The target was a nitroreductase domain-containing protein from Actinomycetes.

Target sequence: MDDPLRTLAAIRATRVFAERPVPRRLVADLVDAARWTGSARNRQPWRFVSVTDPDLRRALARLGQYALPLATAPVALVLLSDSEAGHDTEFDLGRVCQTLVVAAHFAGLGSCPVSLYPEINAVEAAALTGHGHPWRAHHALALGWPGQRPRGRSAIPTGRKDLSDLFTER

Starting minibinder sequence: NKVVKFIRETIPRLLIILSNRNDEFGKRISKKLIRITLALQDGKDPKEIMKELLEVIEELKKEIPDFKDILEEMEEELEEELKEV

Predicted structure:
Amino acid sequence: MDDPLRTLAAIRATRVFAERPVPRRLVADLVDAARWTGSARNRQPWRFVSVTDPDLRRALARLGQYALPLATAPVALVLLSDSEAGHDTEFDLGRVCQTLVVAAHFAGLGSCPVSLYPEINAVEAAALTGHGHPWRAHHALALGWPGQRPRGRSAIPTGRKDLSDLFTER
Amino acid sequence: NKVVKFIRETIPRLLIILSNRNDEFGKRISKKLIRITLALQDGKDPKEIMKELLEVIEELKKEIPDFKDILEEMEEELEEELKEV
């Protein structure tokens, strides 16, 4: 039944989480898989901080307009980027973040990537995890077991543009 | 606005100083700084926040004397900003 391409296409952000705690070992296993993600010149310009403390999660959630899932999920996985590792760094962070999303899905977890911005907020978020320069926390991943799906409308458009709008051969 | 920006720049510096303190003192002060961050986010009077930060700095000077000079500089900056509030 499980076509890998269809599985990848079906993964969606989870924004409502069950109260069931996530084992610390499980989060470590996700990071252990994701750290094998390739990066420019193998710089591995990332660090990961798993946060369960509710006060810290609430403080982080206020550092991005749409970061509330960090406060409501049992885990906030902060994704630190090395601001001195070159201009490929945030692309590399996107690669490792998506690997975490897919790994979480295979482990039965829901996840929600969030942005922490503007730059002063990304600096503060890194510092709240004990990381100074050159580290920035431009993104984090809310993690938890999926909760009961909320009813109602999404403020974010759904669906995807047609393949013919996005893909061209030469 | 200026005062809030200054506080937001000060708390990270203190947290970095504490980053290698995994003992009970480090945990207690880090938790207090996180709660001060929440209070600022919730709109608590910045004047009261700065007074709380000055108390934190006094505790840090006693417990981490290696950082005394930078902590005194931060204390002077906070006291100067407090006069403007």
């Amino acid at each position: 039944m499980d076509d890998p391409l269809r599985t990848l296409a079906a993964i969606r952000a989870t924004r409502v989480f069950a109260e069931r705690p996530v084992p610390r070992r499980l989060v470590a296993d996700l990071v252990d898989a994701a750290r094998w993600t390739g990066s420019a010149r193998n710089r591995q310009p990332w660090r990961f901080v798993s946060v369960t403390d509710p006060d810290l999660r609430r403080a982080l959630a206020r550092l991005g307009q749409y970061a509330l899932p960090l406060a409501t999920a049992p885990v906030a996985l902060v994704l630190l980027s090395d601001s001195e590792a070159g201009h490929d760094t945030e692309f590399d962070l996107g690669r490792v973040c998506q690997t975490l999303v897919v790994a979480a899905h295979f482990a039965g977890l829901g996840s929600c990537p969030v942005s922490l911005y503007p730059e002063i907020n990304a600096v503060e978020a890194a510092a709240l995890t004990g990381h100074g320069h050159p580290w920035r926390a431009h993104h984090a991943l809310a993690l938890g077991w999926p909760g009961q799906r909320p009813r109602g409308r999404s403020a974010i458009p759904t669906g995807r543009k047609d393949l013919s709008d996005l893909f061209t051969e030469r | 606005n200026k005062v809030v920006k200054f506080i937001r720049e000060t708390i990270p510096r203190l947290l970095i100083i504490l980053s290698n303190r995994n003992d009970e003192f480090g945990k207690r002060i880090s938790k207090k700084l996180i709660r001060i961050t929440l209070a600022l986010q919730d709109g608590k009077d910045p004047k009261e926040i700065m007074k709380e930060l000055l108390e934190v700095i006094e505790e840090l000077k006693k417990e981490i004397p290696d950082f005394k000079d930078i902590l005194e500089e931060m204390e002077e900056e906070l006291e100067e900003e407090l006069k403007e509030v």

All structures and effects on binding described here were predicted by computation, and none was measured.

## Trial 1

Valine in place of the binder's Ile34, with leucine in place of Gln41, ranked lower than the parent, here the starting design. Val34 still lay against target Asp55 and Leu56. Leu41 stayed on target Arg62 but lacked glutamine's hydrogen bond to the target's Ala59 backbone, a possible contributor to the drop.

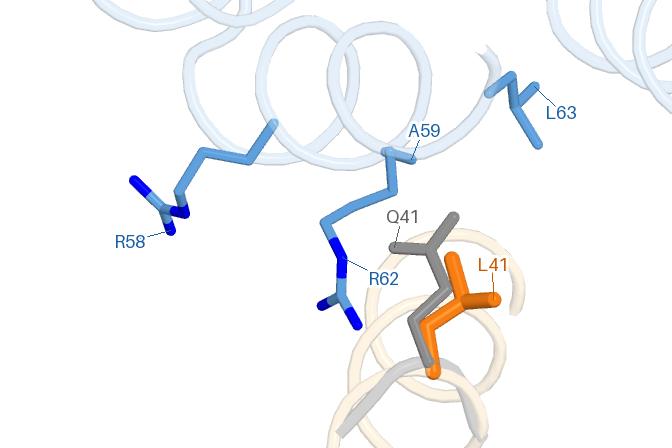
Leucine (orange) in place of Gln41 (gray), with target Arg58, Ala59, Arg62 and Leu63 (blue). Each close-up shows one of several predicted models, with close polar atoms joined by dashes; the text follows the consensus of the predictions, so the two can differ.

## Trial 2

With phenylalanine in place of Leu15 and arginine in place of Gln41, the binder ranked far lower. Leu15, on the first helix, had rested on target Ala127 and Leu128, while Gln41, on the second, had met target Ala59 and Arg62. The variant could not be placed reliably, so its contacts were unknown.

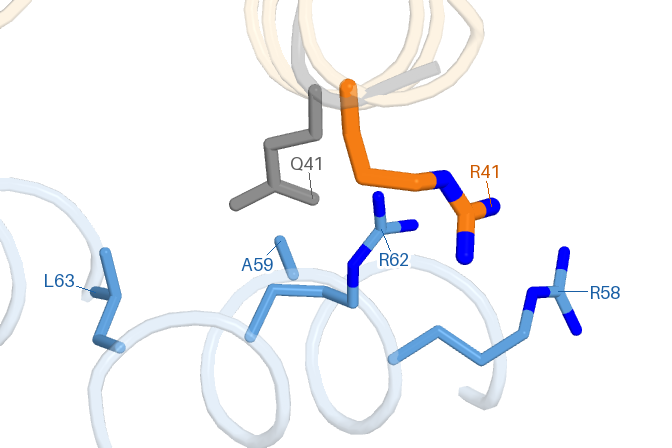
Arginine in place of Gln41, overlaid on the parent's pose beside target Ala59 and Arg62.

## Trial 3

Valine in place of Ile34 and proline in place of Asp42 sent the design far lower in rank. No dependable complex emerged. Proline removed the charge that had paired with target Arg62 and may have distorted the second helix, although its effect was not isolated.

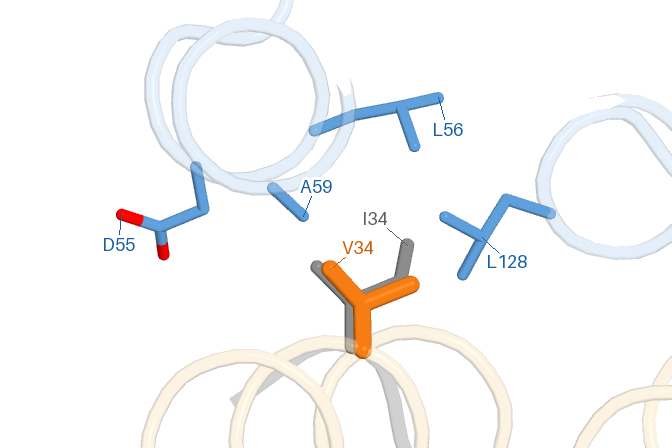
Valine in place of Ile34, overlaid on the parent's pose near target Asp55 and Leu56.

## Trial 4

A variant with isoleucine in place of Leu15 and glutamine in place of Ser19 ranked far lower. Its position on the target was uncertain. The original residues had covered target Ala127, Leu128 and Gly130, a surface that may not accept altered branching or added length.

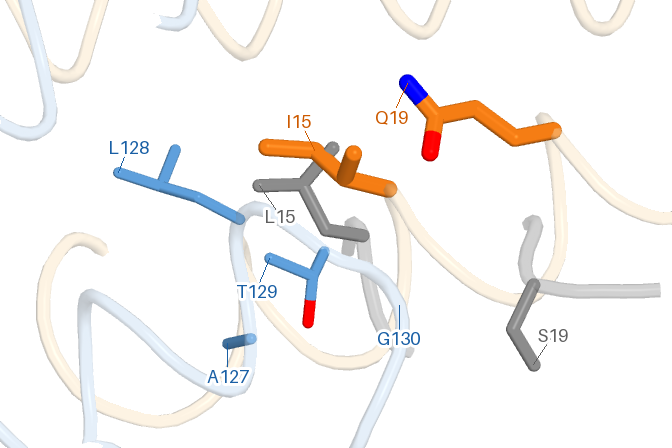
Isoleucine in place of Leu15 and glutamine in place of Ser19, superimposed on the parent's pose by target Ala127 to Gly130.

## Trial 5

Glutamine in place of Leu38 ranked far lower. Leucine had nestled against Asp55, Arg58 and Ala59 on a target helix, and without it no convincing binding mode was predicted. A polar amide was probably costly to bury where a hydrocarbon side chain had fitted.

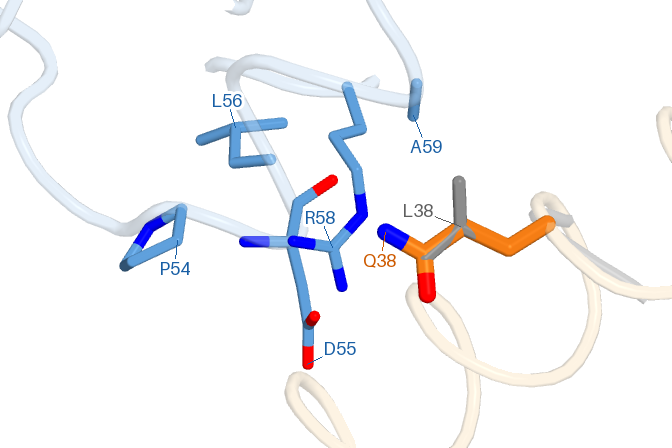
Glutamine in place of Leu38, overlaid on the parent's pose with target Asp55, Arg58 and Ala59.

## Trial 6

Tried alone, arginine in place of Gln41 ranked far lower. The contacts with target Ala59 and Arg62 gave way to an unresolved interface, plausibly because the two arginines repelled each other. This mutation would have sufficed to explain trial 2, leaving the effect of binder Phe15 unknown.

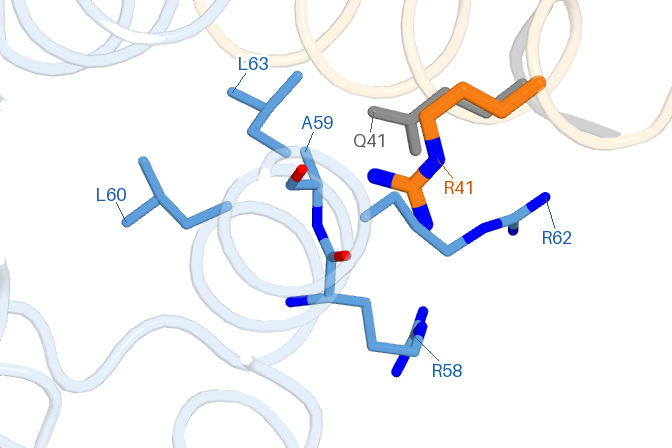
Arginine in place of Gln41, superimposed on the parent's pose near target Arg58, Ala59 and Arg62.

## Trial 7

Isoleucine in place of Lys5, together with glutamate in place of Asp66, ranked higher, and the variant became the parent. Neither position, one in the first helix and one in a loop, touched the target consistently before or after. The contacts therefore did not explain the gain.

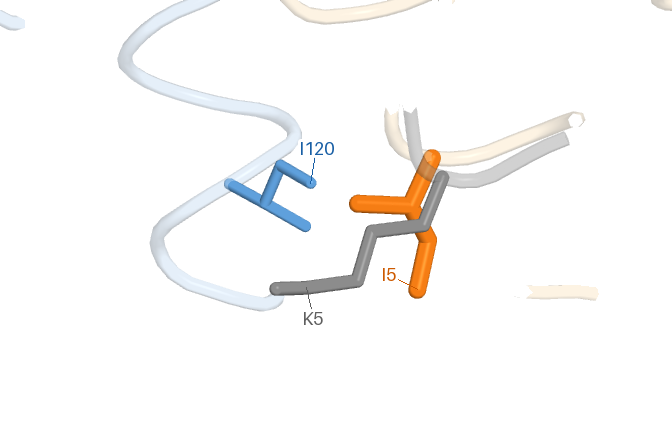
Isoleucine in place of Lys5, with target Ile120.

## Trial 8

With phenylalanine in place of Gln41 and lysine in place of Glu55, the binder ranked higher, and both mutations were retained. Phe41 gave up the hydrogen bond to target Ala59 but kept the packing and backbone hydrogen bond with target Arg62, and it reached target Leu63. That added hydrophobic contact may have helped. Binder position 55 had no lasting target contact in either form, but a contribution from it could not be excluded.

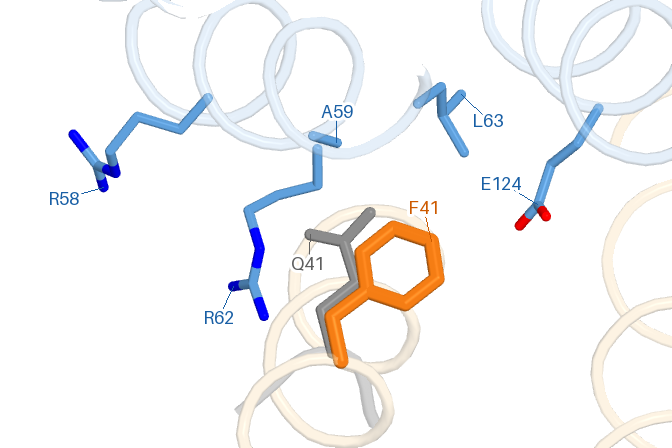
Phenylalanine in place of Gln41, with target Ala59, Arg62 and Leu63.

## Trial 9

Glutamate in place of Ile16 ranked lower than the new parent. Isoleucine had spanned target Ala127 and the loop from Gly130 to Gly132, whereas glutamate only grazed Gly132. Binder Ser19 also lost contact with target Gly130. This patch appeared to prefer a nonpolar partner.

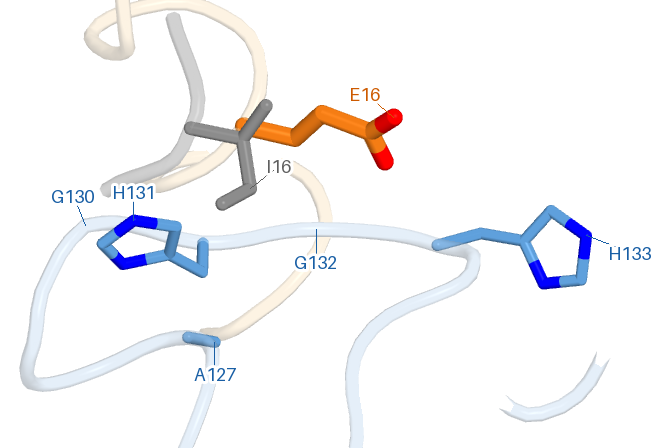
Glutamate in place of Ile16, with target Ala127 and Gly130 to His133.

## Trial 10

Combining arginine in place of Leu15 with leucine in place of Phe41 gave a far lower rank. Arg15 still met target Ala127 and Leu128, bringing a charge to a nonpolar surface. Leu41 touched target Arg62 but lost the backbone hydrogen bond and the contact with target Leu63.

Elsewhere, binder Arg8 reached target Ile120 and binder Thr37 hydrogen-bonded to target Glu124, while binder Ser19 left target Gly130 and binder Arg35 and Leu38 left target Asp55. The whole binder seemed to have shifted.

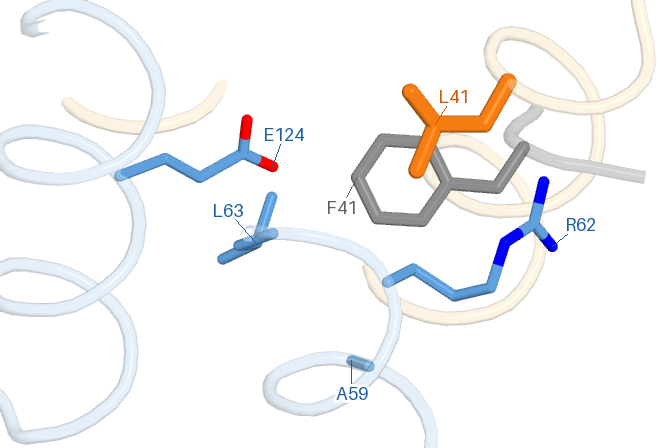
Leucine in place of Phe41, with target Ala59, Arg62 and Leu63.

## Trial 11

Arginine in place of Lys31 and methionine in place of Phe41 ranked far lower. Unlike the lysine, Arg31 formed salt bridges with target Asp53 and Asp55. Met41 preserved the interactions with target Arg62 and Leu63 and also reached target Ala59. These apparently favorable contacts left the result unexplained.

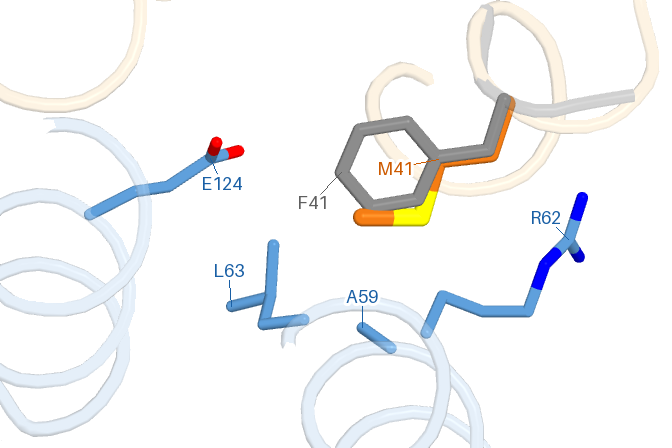
Methionine in place of Phe41, with target Ala59, Arg62 and Leu63.

## Trial 12

Given valine in place of Ile34 and phenylalanine in place of Leu38, the design ranked far lower. The original pair had fitted against target Asp55, Leu56, Arg58 and Ala59, but the variant had no well-defined placement. The aromatic ring may have been too bulky there.

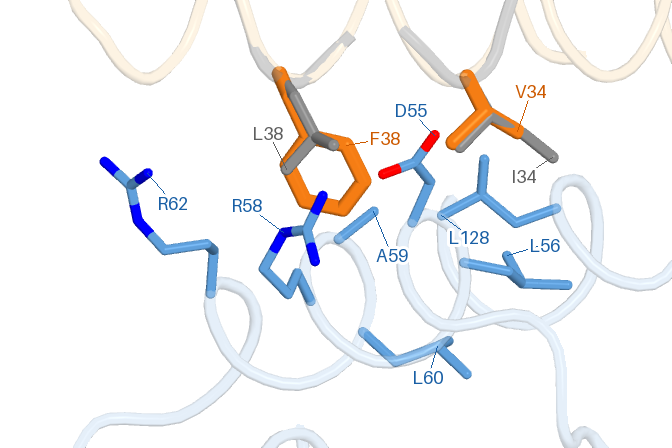
Valine in place of Ile34 and phenylalanine in place of Leu38, overlaid on the parent's pose near target Asp55, Leu56 and Ala59.

## Trial 13

Leucine in place of Ile34, paired with serine in place of Leu38, also ranked far lower. The complex was again uncertain. Small, polar serine probably could not replace leucine's packing around target Ala59, though the reshaped side chain at binder position 34 may have mattered too.

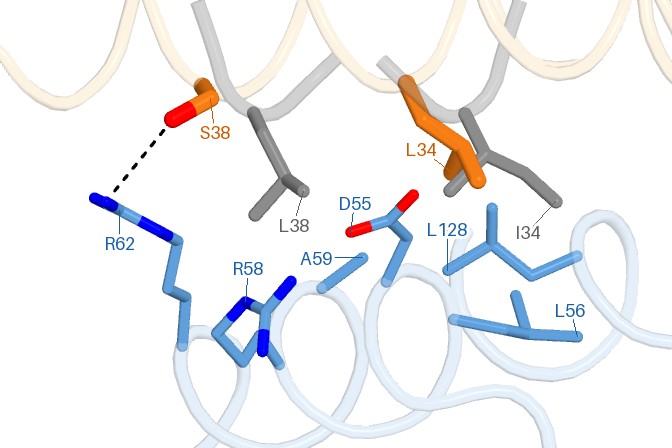
Leucine in place of Ile34 and serine in place of Leu38, with target Asp55, Leu56 and Ala59.

## Trial 14

Lysine in place of Arg35 left the rank essentially unchanged and was not adopted. It maintained the salt bridge to target Asp55 and also leaned against that residue, suggesting that either positive side chain could serve.

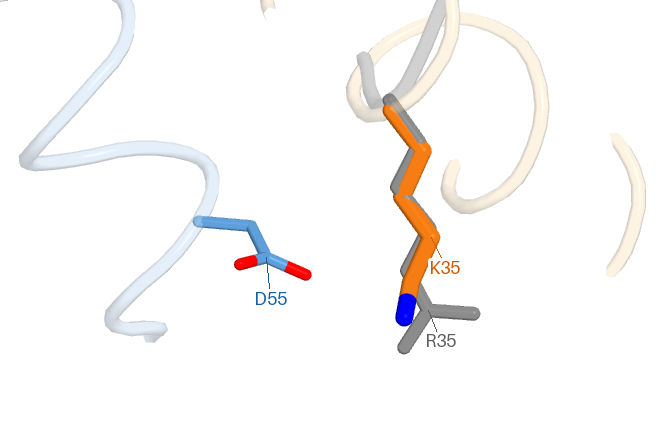
Lysine in place of Arg35, with target Asp55.

## Trial 15

Serine in place of Pro12 ranked far higher and was carried forward. Proline had sat against target Ala127, whereas serine only brushed it and target Glu124. New packing appeared nearby, between binder Ile5 and target Ile120 and between binder Arg8 and target Glu124. Because proline interrupts helical hydrogen bonding, its removal may have let the first helix settle more closely onto the target.

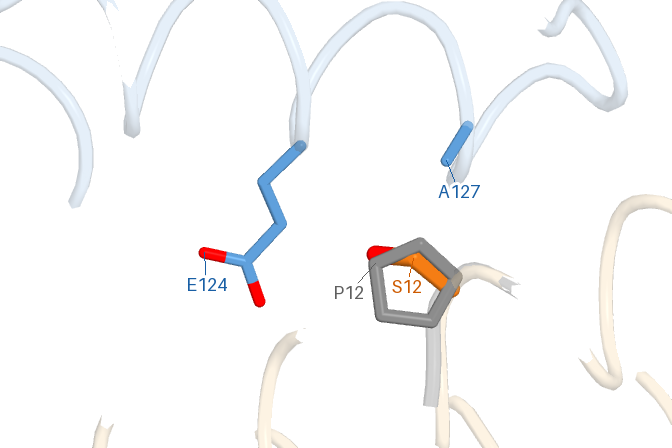
Serine in place of Pro12, with target Glu124 and Ala127.

## Trial 16

With tyrosine in place of Asp42, the design ranked lower. The salt bridge with target Arg62 became simple packing, and binder Phe41 gained contact with target Ala59. These contacts apparently did not make up for the lost charge pair.

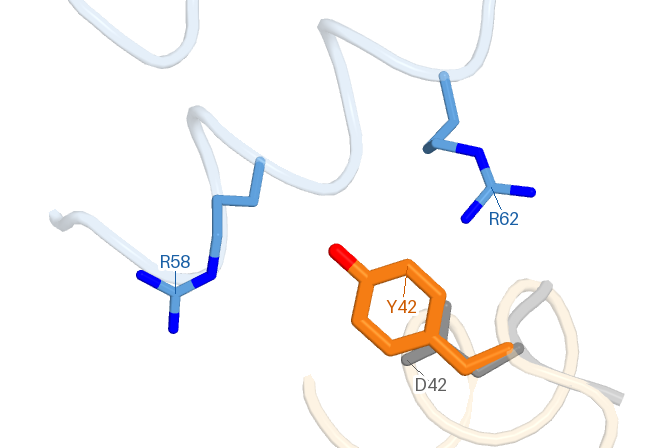
Tyrosine in place of Asp42, with target Arg58 and Arg62.

## Trial 17

Alanine in place of Arg8 and lysine in place of Arg35 produced a far lower rank. Arg8 had hydrogen-bonded to target Asn121 and lain along target Glu124 in a salt bridge, while alanine scarcely reached Glu124. Lys35 touched target Asp55, this time without a salt bridge. Since that lysine had been tolerated in an earlier parent, losing Arg8 was the likelier cause.

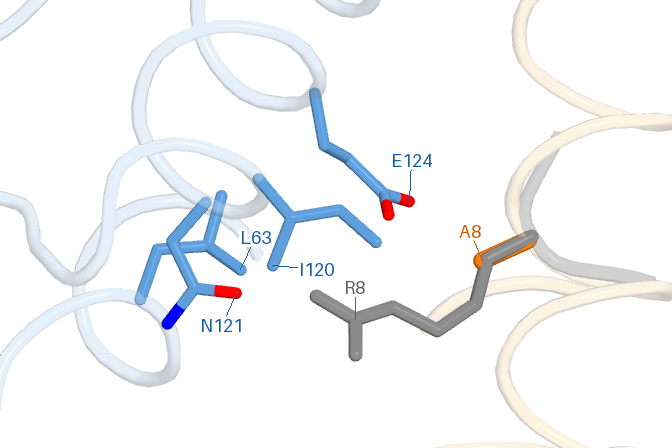
Alanine in place of Arg8, with target Ile120, Asn121 and Glu124.

## Trial 18

Tyrosine in place of both Arg8 and Ile34 ranked far lower. No trustworthy arrangement was found. Tyr8 could not reproduce the charge pairing with target Glu124, and Tyr34 may have crowded target Asp55 and Leu56, but the two effects were not separated.

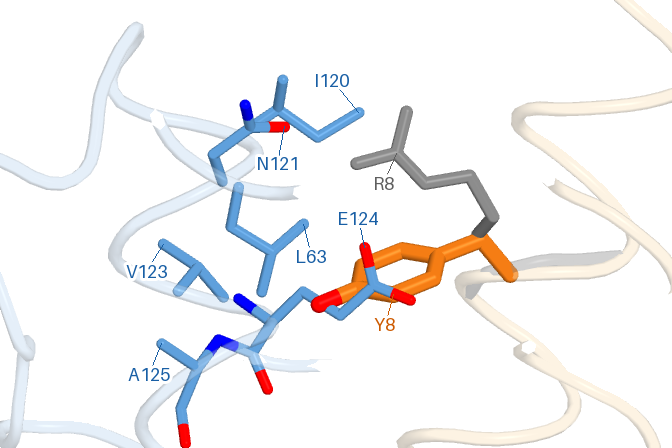
Tyrosine in place of Arg8, overlaid on the parent's pose near target Asn121 and Glu124.

## The best design and the target's preferences

The best design came from trial 15 and ranked far higher than the start, with a confidently predicted interface. It carried isoleucine in place of Lys5, serine in place of Pro12, phenylalanine in place of Gln41, lysine in place of Glu55 and glutamate in place of Asp66.

Final sequence: NKVVIFIRETISRLLIILSNRNDEFGKRISKKLIRITLALFDGKDPKEIMKELLKVIEELKKEIPEFKDILEEMEEELEEELKEV

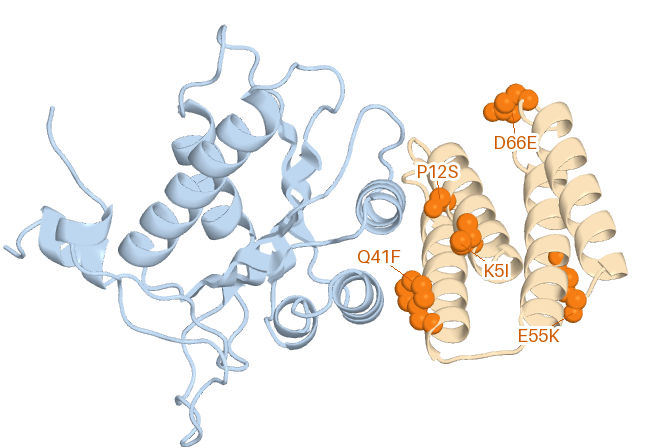
The final complex, with the target pale blue, the binder pale orange and side chains differing from the start as orange spheres.

The predictions favored nonpolar side chains on two binder helices. On the first, Ile5 met target Ile120, Leu15 covered target Ala127 and Leu128, and Ile16 and the small Ser19 lay along the adjoining target loop. On the second, Ile34 and Leu38 fitted the target helix from Asp55 to Ala59, and the aromatic Phe41 reached target Arg62 and Leu63. Complementary charges surrounded these contacts: binder Arg8, Lys31, Arg35 and Asp42 paired with target Glu124, Asp53, Asp55 and Arg62, respectively.

Single mutations in the binder argued against proline at position 12, a negative charge at 16, a polar amide at 38, a positive charge at 41 and an aromatic replacement for the acid at 42. Paired mutations suggested, less directly, preserving Arg8, Leu15 and Ile34. Overall, the predictions favored uninterrupted helices, closely fitting hydrophobic residues and matched charges over simply adding contacts.